# Side-chain changes in a minibinder against a DUF4351 protein

The target was a DUF4351 domain-containing protein from Actinoplanes, possibly a single domain of it.

Target sequence: MSNIPEQSELGREFAQRSREQGITEGWQQGITEGRVDLMRALLRAKFGEIDDLDDLARHLAGHDRDGNIARIVAGATPAELRS

Starting minibinder: MSRREGRALLRRLKRWYPDFVREQYRTVARVARALARRGGGSEALYRLLLRRAEKHIARLRRELEDFAREV

The two are predicted to dock like this:
Amino acid sequence: MSNIPEQSELGREFAQRSREQGITEGWQQGITEGRVDLMRALLRAKFGEIDDLDDLARHLAGHDRDGNIARIVAGATPAELRS
Amino acid sequence: MSRREGRALLRRLKRWYPDFVREQYRTVARVARALARRGGGSEALYRLLLRRAEKHIARLRRELEDFAREV
């Protein structure tokens, strides 16, 4: 990942930016996966194994997550959540 | 990474982590309350969701602690 020559000033700046980006992206990915995993567990518990479980979980966790949780616990169907 | 840049990144992570923790527990609590209100509360579902939330909370805490030792 960070194999740019670090001896030049430009190479050091690129390596620094690449490392910061990697740390930030790793954390953002960890946050995202935690959100998706909880949504997936909720969906699986309510609806069982549906064909698009992972995709639906990612969509609902990334778009109005709190509202979608409220809809799920209020009895929304997978068809209603997909729309 | 300079010490100044590392500390700035660490401060940002320290802001994100508590927000994530609150979010995870708020979600689990919201589901538990809704299930209790319906009279069919599922302890198994509550414990599953809590266990999943705490797994991710612990993982990110370890990563935060590891980074904090480096800066």

All structures and binding effects described here were computed, and only experiments could confirm them.

## The target patch from Asp66 to Ala74

The first candidate carried p.Arg30Glu in binder helix 1, where Arg30 lay against target Ile69 and formed a salt bridge with target Asp66. The predicted result was a large loss of binding relative to the starting design. The variant could not be placed reliably on the target, so its contacts were unknown. Repulsion between the glutamate and Asp66 was a plausible cause.

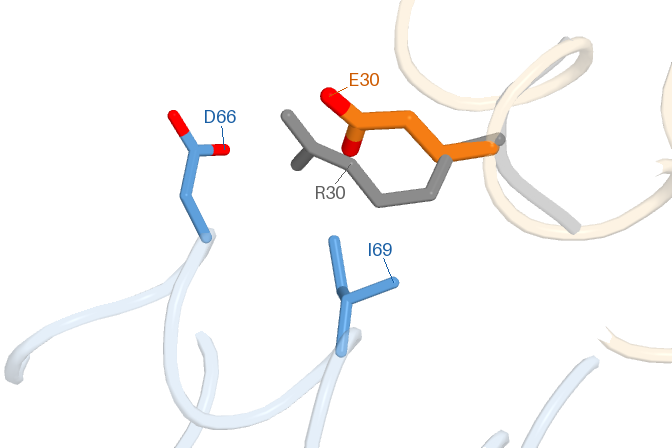
The p.Arg30Glu variant laid onto the earlier pose, with the old side chain gray, the new one orange, and target Asp66 and Ile69 blue. Throughout, dashed lines are the polar contacts of just the one model drawn; only those that persist from model to model count as bonds in the text.

Further along helix 1, p.Arg38Val replaced an arginine that rested on target Ala74. The change was expected to be detrimental to binding, and the starting design stayed in place. Again no dependable bound arrangement emerged. Valine is short and forms helices less readily than arginine, so it may have cost reach or helix stability.

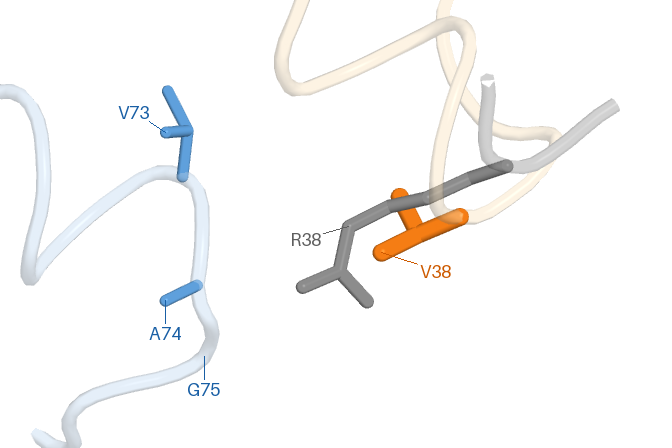
The p.Arg38Val variant laid onto the earlier pose, beside target Val73, Ala74 and Gly75.

## The target helix from Trp27 to Asp37

In binder helix 2, p.His56Asn replaced a histidine that touched target Gly34 and Asp37 and hydrogen-bonded to the latter. The variant was modelled as a greatly improved binder and became the best design so far. Asn56 kept those contacts and added a hydrogen bond to the Gly34 backbone. Binder Gln24 also gained a bond to that backbone and settled against target Leu38. Glycine leaves the main chain accessible, and the compact amide probably allowed a closer fit there.

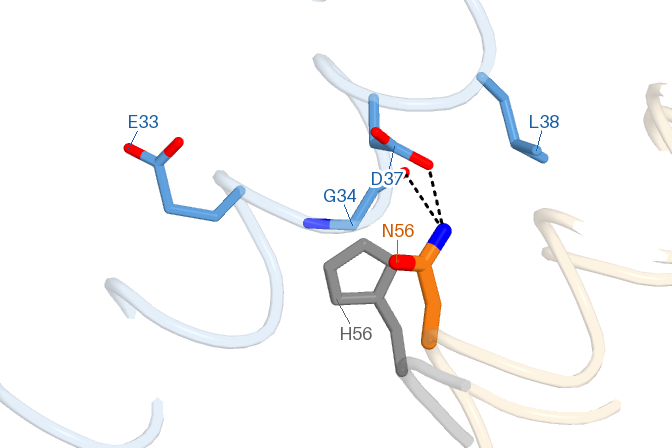
The p.His56Asn change among target Glu33, Gly34, Asp37 and Leu38.

With Asn56 carried forward, p.Phe20Met removed a helix 1 ring that covered target Ile31 and Gly34. The computed verdict on binding was much worsened, so Phe20 stayed. Met20 touched only Ile31. Among other shifts, binder Gln24 lost its hold on target Gly34 and Leu38. A flexible chain probably could not fill the shallow space over glycine as a flat ring did.

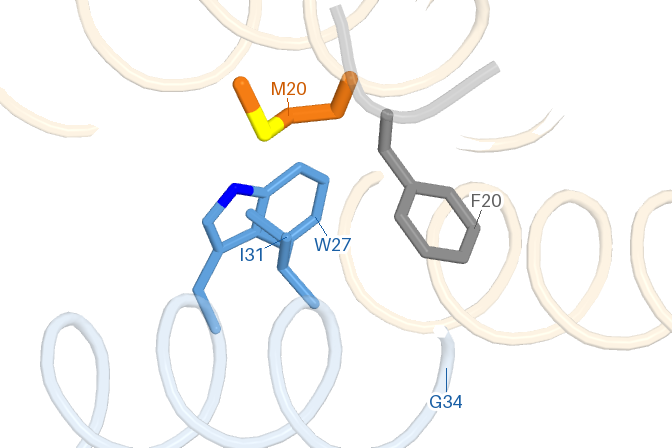
The p.Phe20Met change facing target Trp27, Ile31 and Gly34.

A turn earlier in helix 1, p.Trp16Glu replaced a tryptophan that by then leaned on target Thr24 and Trp27. After this change the binder was predicted to bind more tightly, and it became the best design so far. Glu16 still lay against Trp27 and now hydrogen-bonded to it, while binder Leu60 lost touch with target Ile31. The indole NH of tryptophan is a good donor for a carboxylate, which may explain the gain.

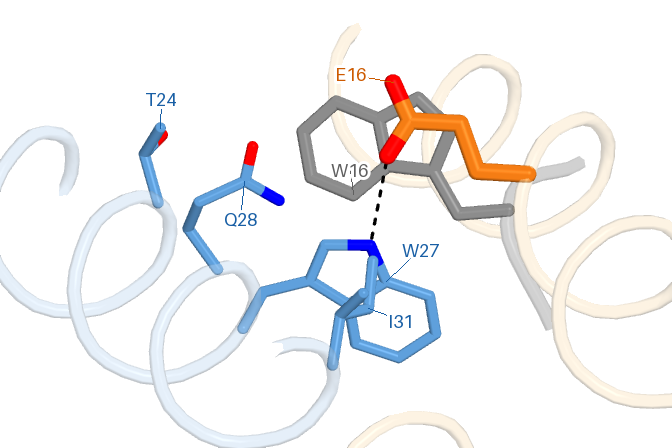
The p.Trp16Glu change with target Thr24, Trp27, Gln28 and Ile31.

## Nonpolar surfaces of the target

On the design holding Glu16 and Asn56, p.Val31Phe enlarged a helix 1 residue that touched target Leu42 and Val73. The expected result was essentially no change in binding, and valine was retained. Phe31 kept Leu42 but traded Val73 for target Lys46, and additional contacts appeared elsewhere along the binder helix. The ring seemed to be accommodated without net benefit.

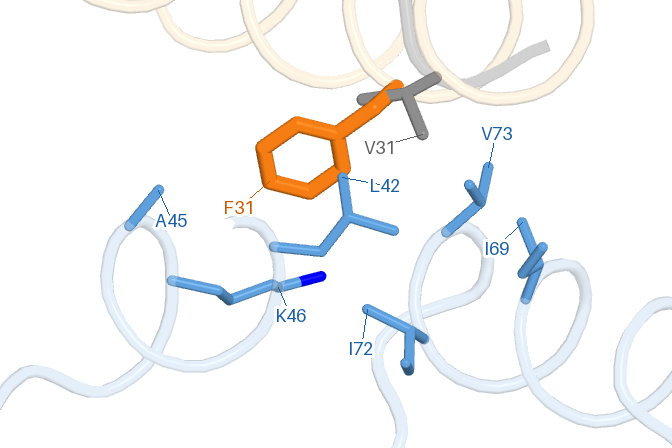
The p.Val31Phe change near target Leu42, Lys46, Ile69 and Val73.

In helix 2, p.Leu45Phe replaced a leucine resting on target Ala45. Relative to the best design so far it was predicted to be neutral for binding, and it was not adopted. The ring reached target Ala41 as well as Ala45, but binder Thr27 and Arg30 left target Ile69. Gains on one helix may have been offset on the other.

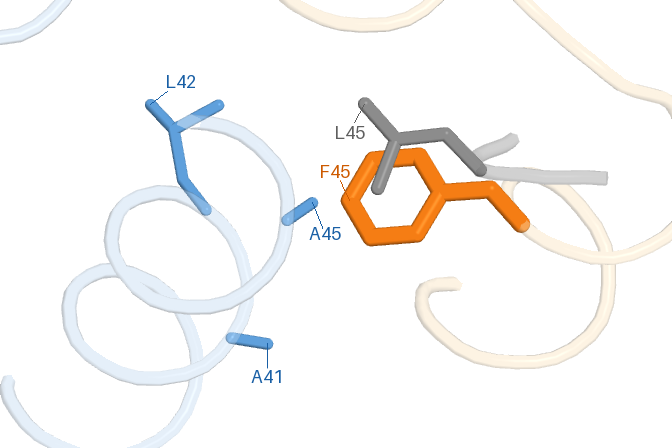
The p.Leu45Phe change over target Ala41, Leu42 and Ala45.

The next candidate, p.Leu13His, altered a helix 1 leucine that lay against target Trp27. It behaved in prediction much like the best design so far and was set aside. His13 touched the same tryptophan with no shifts elsewhere, suggesting that either side chain could supply the surface needed.

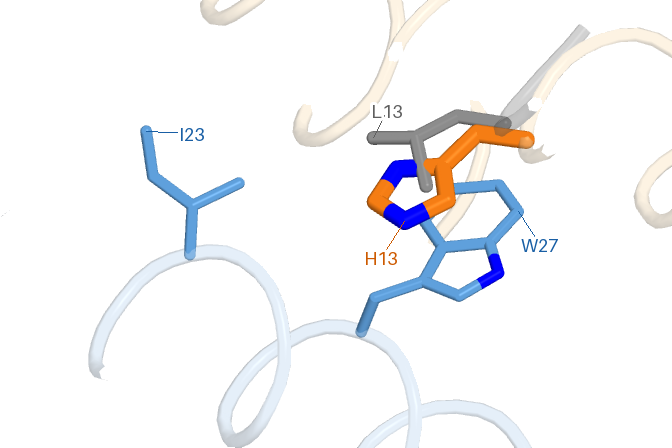
The p.Leu13His change beside target Ile23 and Trp27.

With p.Gln24Ile, helix 1 exchanged the glutamine that hydrogen-bonded to the backbone of target Gly34 and touched target Leu38. The predicted verdict was worsened binding, so Gln24 remained. Ile24 still met Leu38, but its hydrocarbon side chain could not make the hydrogen bond. That loss probably mattered, although other contacts also disappeared, including that of binder Ala53 with Leu38.

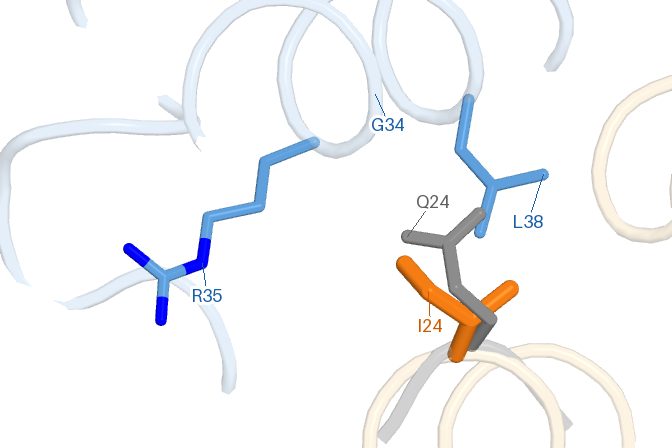
The p.Gln24Ile change next to target Gly34, Arg35 and Leu38.

The p.Phe20Leu candidate put a branched side chain in place of the binder ring over target Ile31 and Gly34. Afterward the binder was expected to bind far more loosely, and the change was dropped. Leu20 touched target Trp27 and Ile31 but, like methionine, missed Gly34. Together these variants suggested that hydrophobicity alone was insufficient and that the shape of the ring mattered.

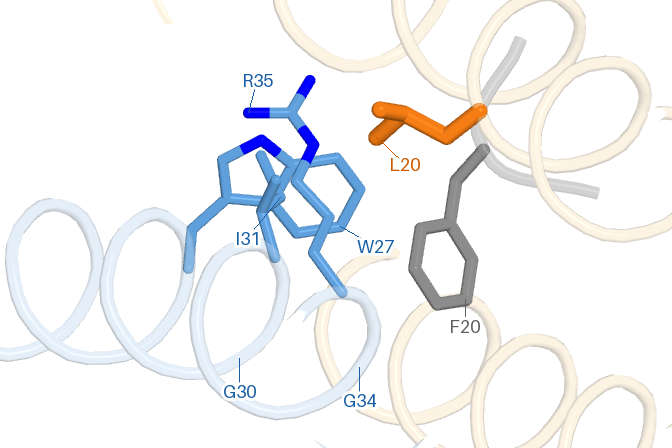
The p.Phe20Leu change with target Trp27, Gly30, Ile31, Gly34 and Arg35.

## The target charges at Asp37, Arg35 and Arg65

In helix 2, p.Arg52His replaced an arginine that formed a salt bridge with target Asp37. The computed result was about the same binding, so arginine stayed. His52 hydrogen-bonded to Asp37 and lay against it and target Ala41, while binder Lys55 took up a salt bridge with Asp37. This neighbour may have compensated for the missing charge.

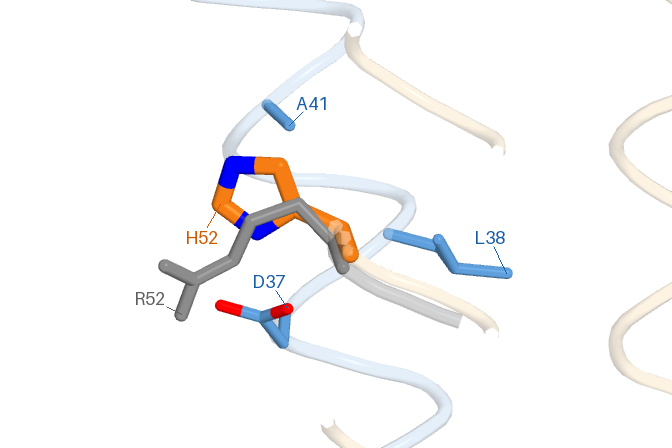
The p.Arg52His change near target Asp37, Leu38 and Ala41.

In helix 1, p.Glu23Arg reversed the charge of a glutamate that lay along target Arg35 and formed salt bridges with it and target Arg65. The change was predicted to be very detrimental to binding and was discarded. The bridges vanished, and Arg23 placed a positive charge close to Arg35. Turning attraction into repulsion was the probable cause.

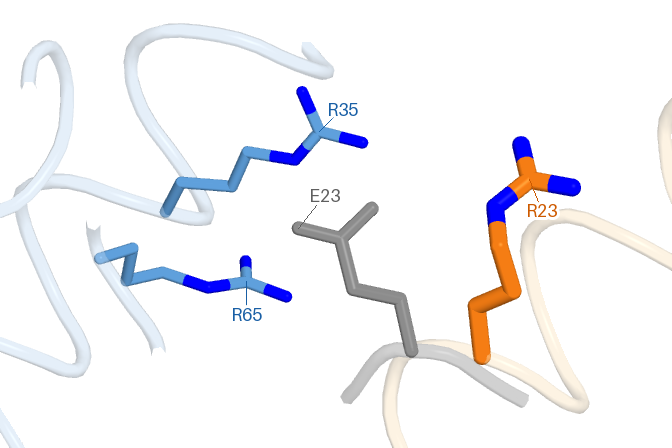
The p.Glu23Arg change with target Arg35 and Arg65.

At the same position, p.Glu23Asp shortened the acid that paired with those target arginines. This variant was modelled as roughly equivalent to the best design so far, which kept Glu23. Asp23 no longer nestled against Arg35 but preserved both salt bridges. Read alongside the arginine variant, this implied that charge counted for more than length.

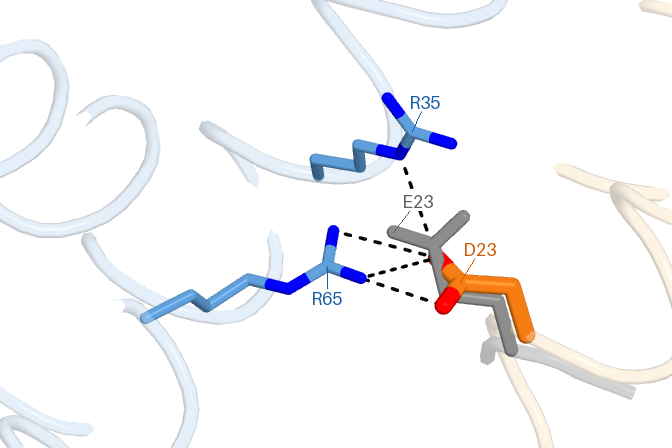
The p.Glu23Asp change with target Arg35 and Arg65.

## The target stretch from Gln16 to Gly34

Near the binder's C-terminus, p.Glu70Gln neutralized a glutamate that only grazed target Arg19 and Ile23. The predicted verdict on binding was steady, and the change was not kept. Gln70 made no lasting contact with the target, so the original charge had probably contributed little.

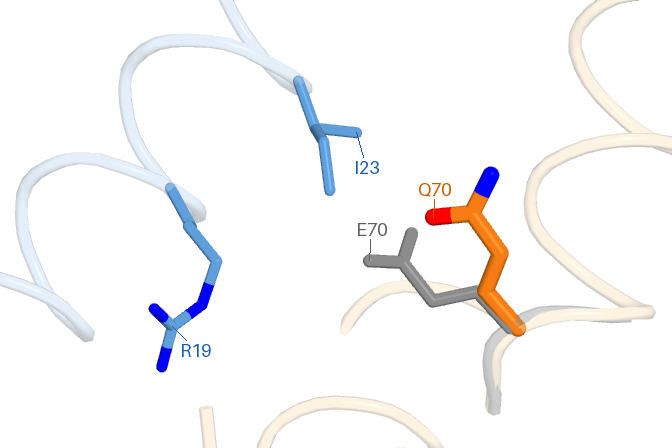
The p.Glu70Gln change near target Arg19 and Ile23.

The p.Leu60Met candidate altered a helix 2 leucine seated on target Trp27 and Gly30. Afterward the binder was predicted to bind much as before, and leucine was retained. Met60 also reached target Ile31, while binder Glu16 hydrogen-bonded to target Gln28 and binder Arg59 to the backbone of target Gly30. These added contacts did not explain the unchanged outcome.

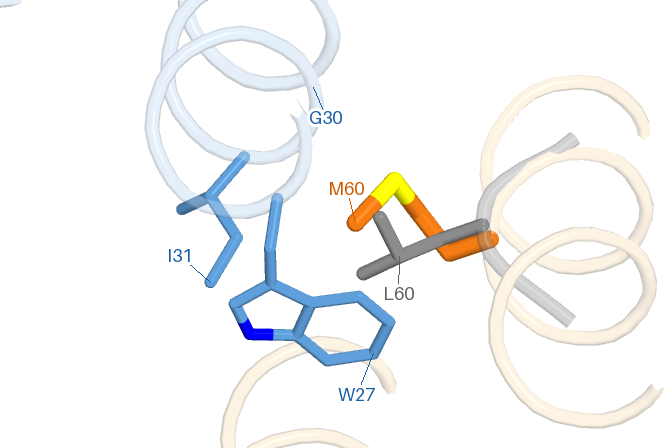
The p.Leu60Met change against target Trp27, Gly30 and Ile31.

One residue earlier, p.Arg59Lys replaced an arginine that merely brushed target Glu33 and Gly34. The expected result was no appreciable change in binding, so Arg59 stayed. Lys59 had no persistent target partner. With the charge conserved and the contact marginal, there was presumably little to lose.

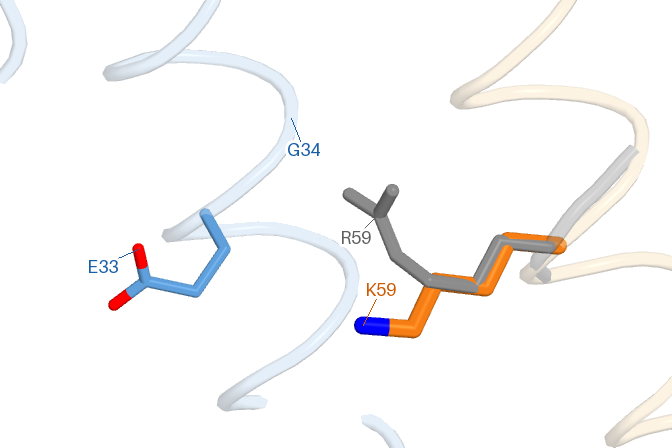
The p.Arg59Lys change beside target Glu33 and Gly34.

Early in helix 1, p.Glu5Asp shortened a glutamate that hydrogen-bonded to target Gln16 and sat near the like charge of target Glu20. It was computed to be neutral for binding and was not carried forward. Asp5 lost the hydrogen bond and remained close to Glu20, suggesting that this bond was worth little.

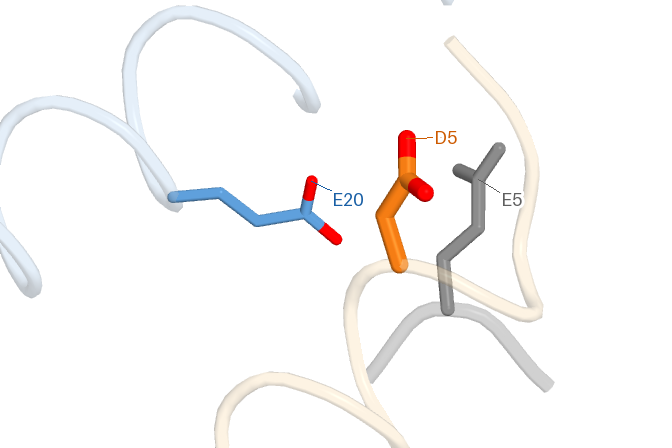
The p.Glu5Asp change near target Glu20, with the old binder laid onto the new pose.

In the binder's N-terminal loop, p.Met1Asp replaced a methionine lying across target Gln16, Arg19 and Glu20. The variant was predicted to bind about as well as the best design so far, which kept Met1. Asp1 held no stable contact, but binder Ser2 met Gln16 and the backbone of binder Gly6 hydrogen-bonded to Glu20. A flexible terminus may simply have rearranged to compensate.

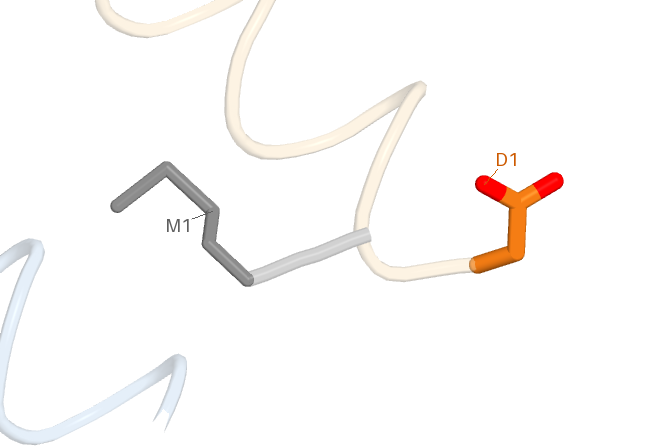
The p.Met1Asp change, with the old binder laid onto the new pose and no target residue near enough to draw.

## The whole interface

The best design overall carried p.Trp16Glu/p.His56Asn and was predicted to bind far better than the starting minibinder, with a confidently modelled interface.

Final sequence: MSRREGRALLRRLKREYPDFVREQYRTVARVARALARRGGGSEALYRLLLRRAEKNIARLRRELEDFAREV

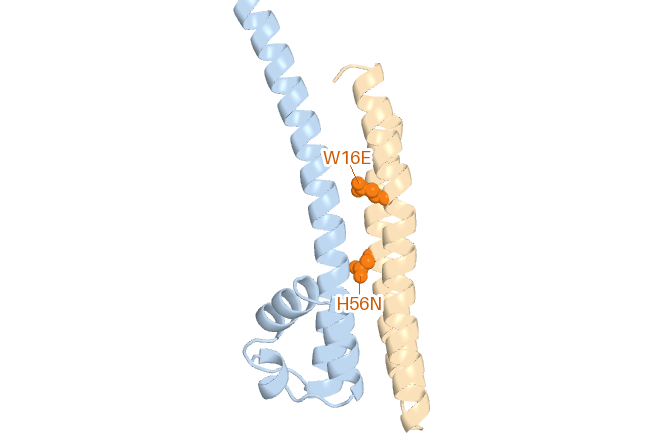
The final complex, with the target pale blue, the binder pale orange and the changed side chains, Glu16 and Asn56, as orange spheres.

The predictions favored a binder that fitted closely around target Gly34. Binder positions 24 and 56 did best with amides that hydrogen-bonded to its backbone, and position 20 with a phenylalanine covering it and target Ile31. At position 16, a glutamate able to bond with target Trp27 was preferred to tryptophan. Position 23 called for an acid, long or short, facing target Arg35 and Arg65. Arginine was the better of the residues tried at position 30, near target Asp66 and Ile69, and at position 38, near target Ala74.

The same predictions argued against reversing the charge at binder positions 23 or 30, replacing Phe20 with methionine or leucine, and placing isoleucine at 24 or valine at 38. Larger nonpolar residues at 31 and 45 brought no expected gain, nor did the changes tried at 13, 52, 59, 60 and the chain ends. Matched charges and a well-shaped, hydrogen-bonded fit along the target helix appeared to matter more than added contact alone.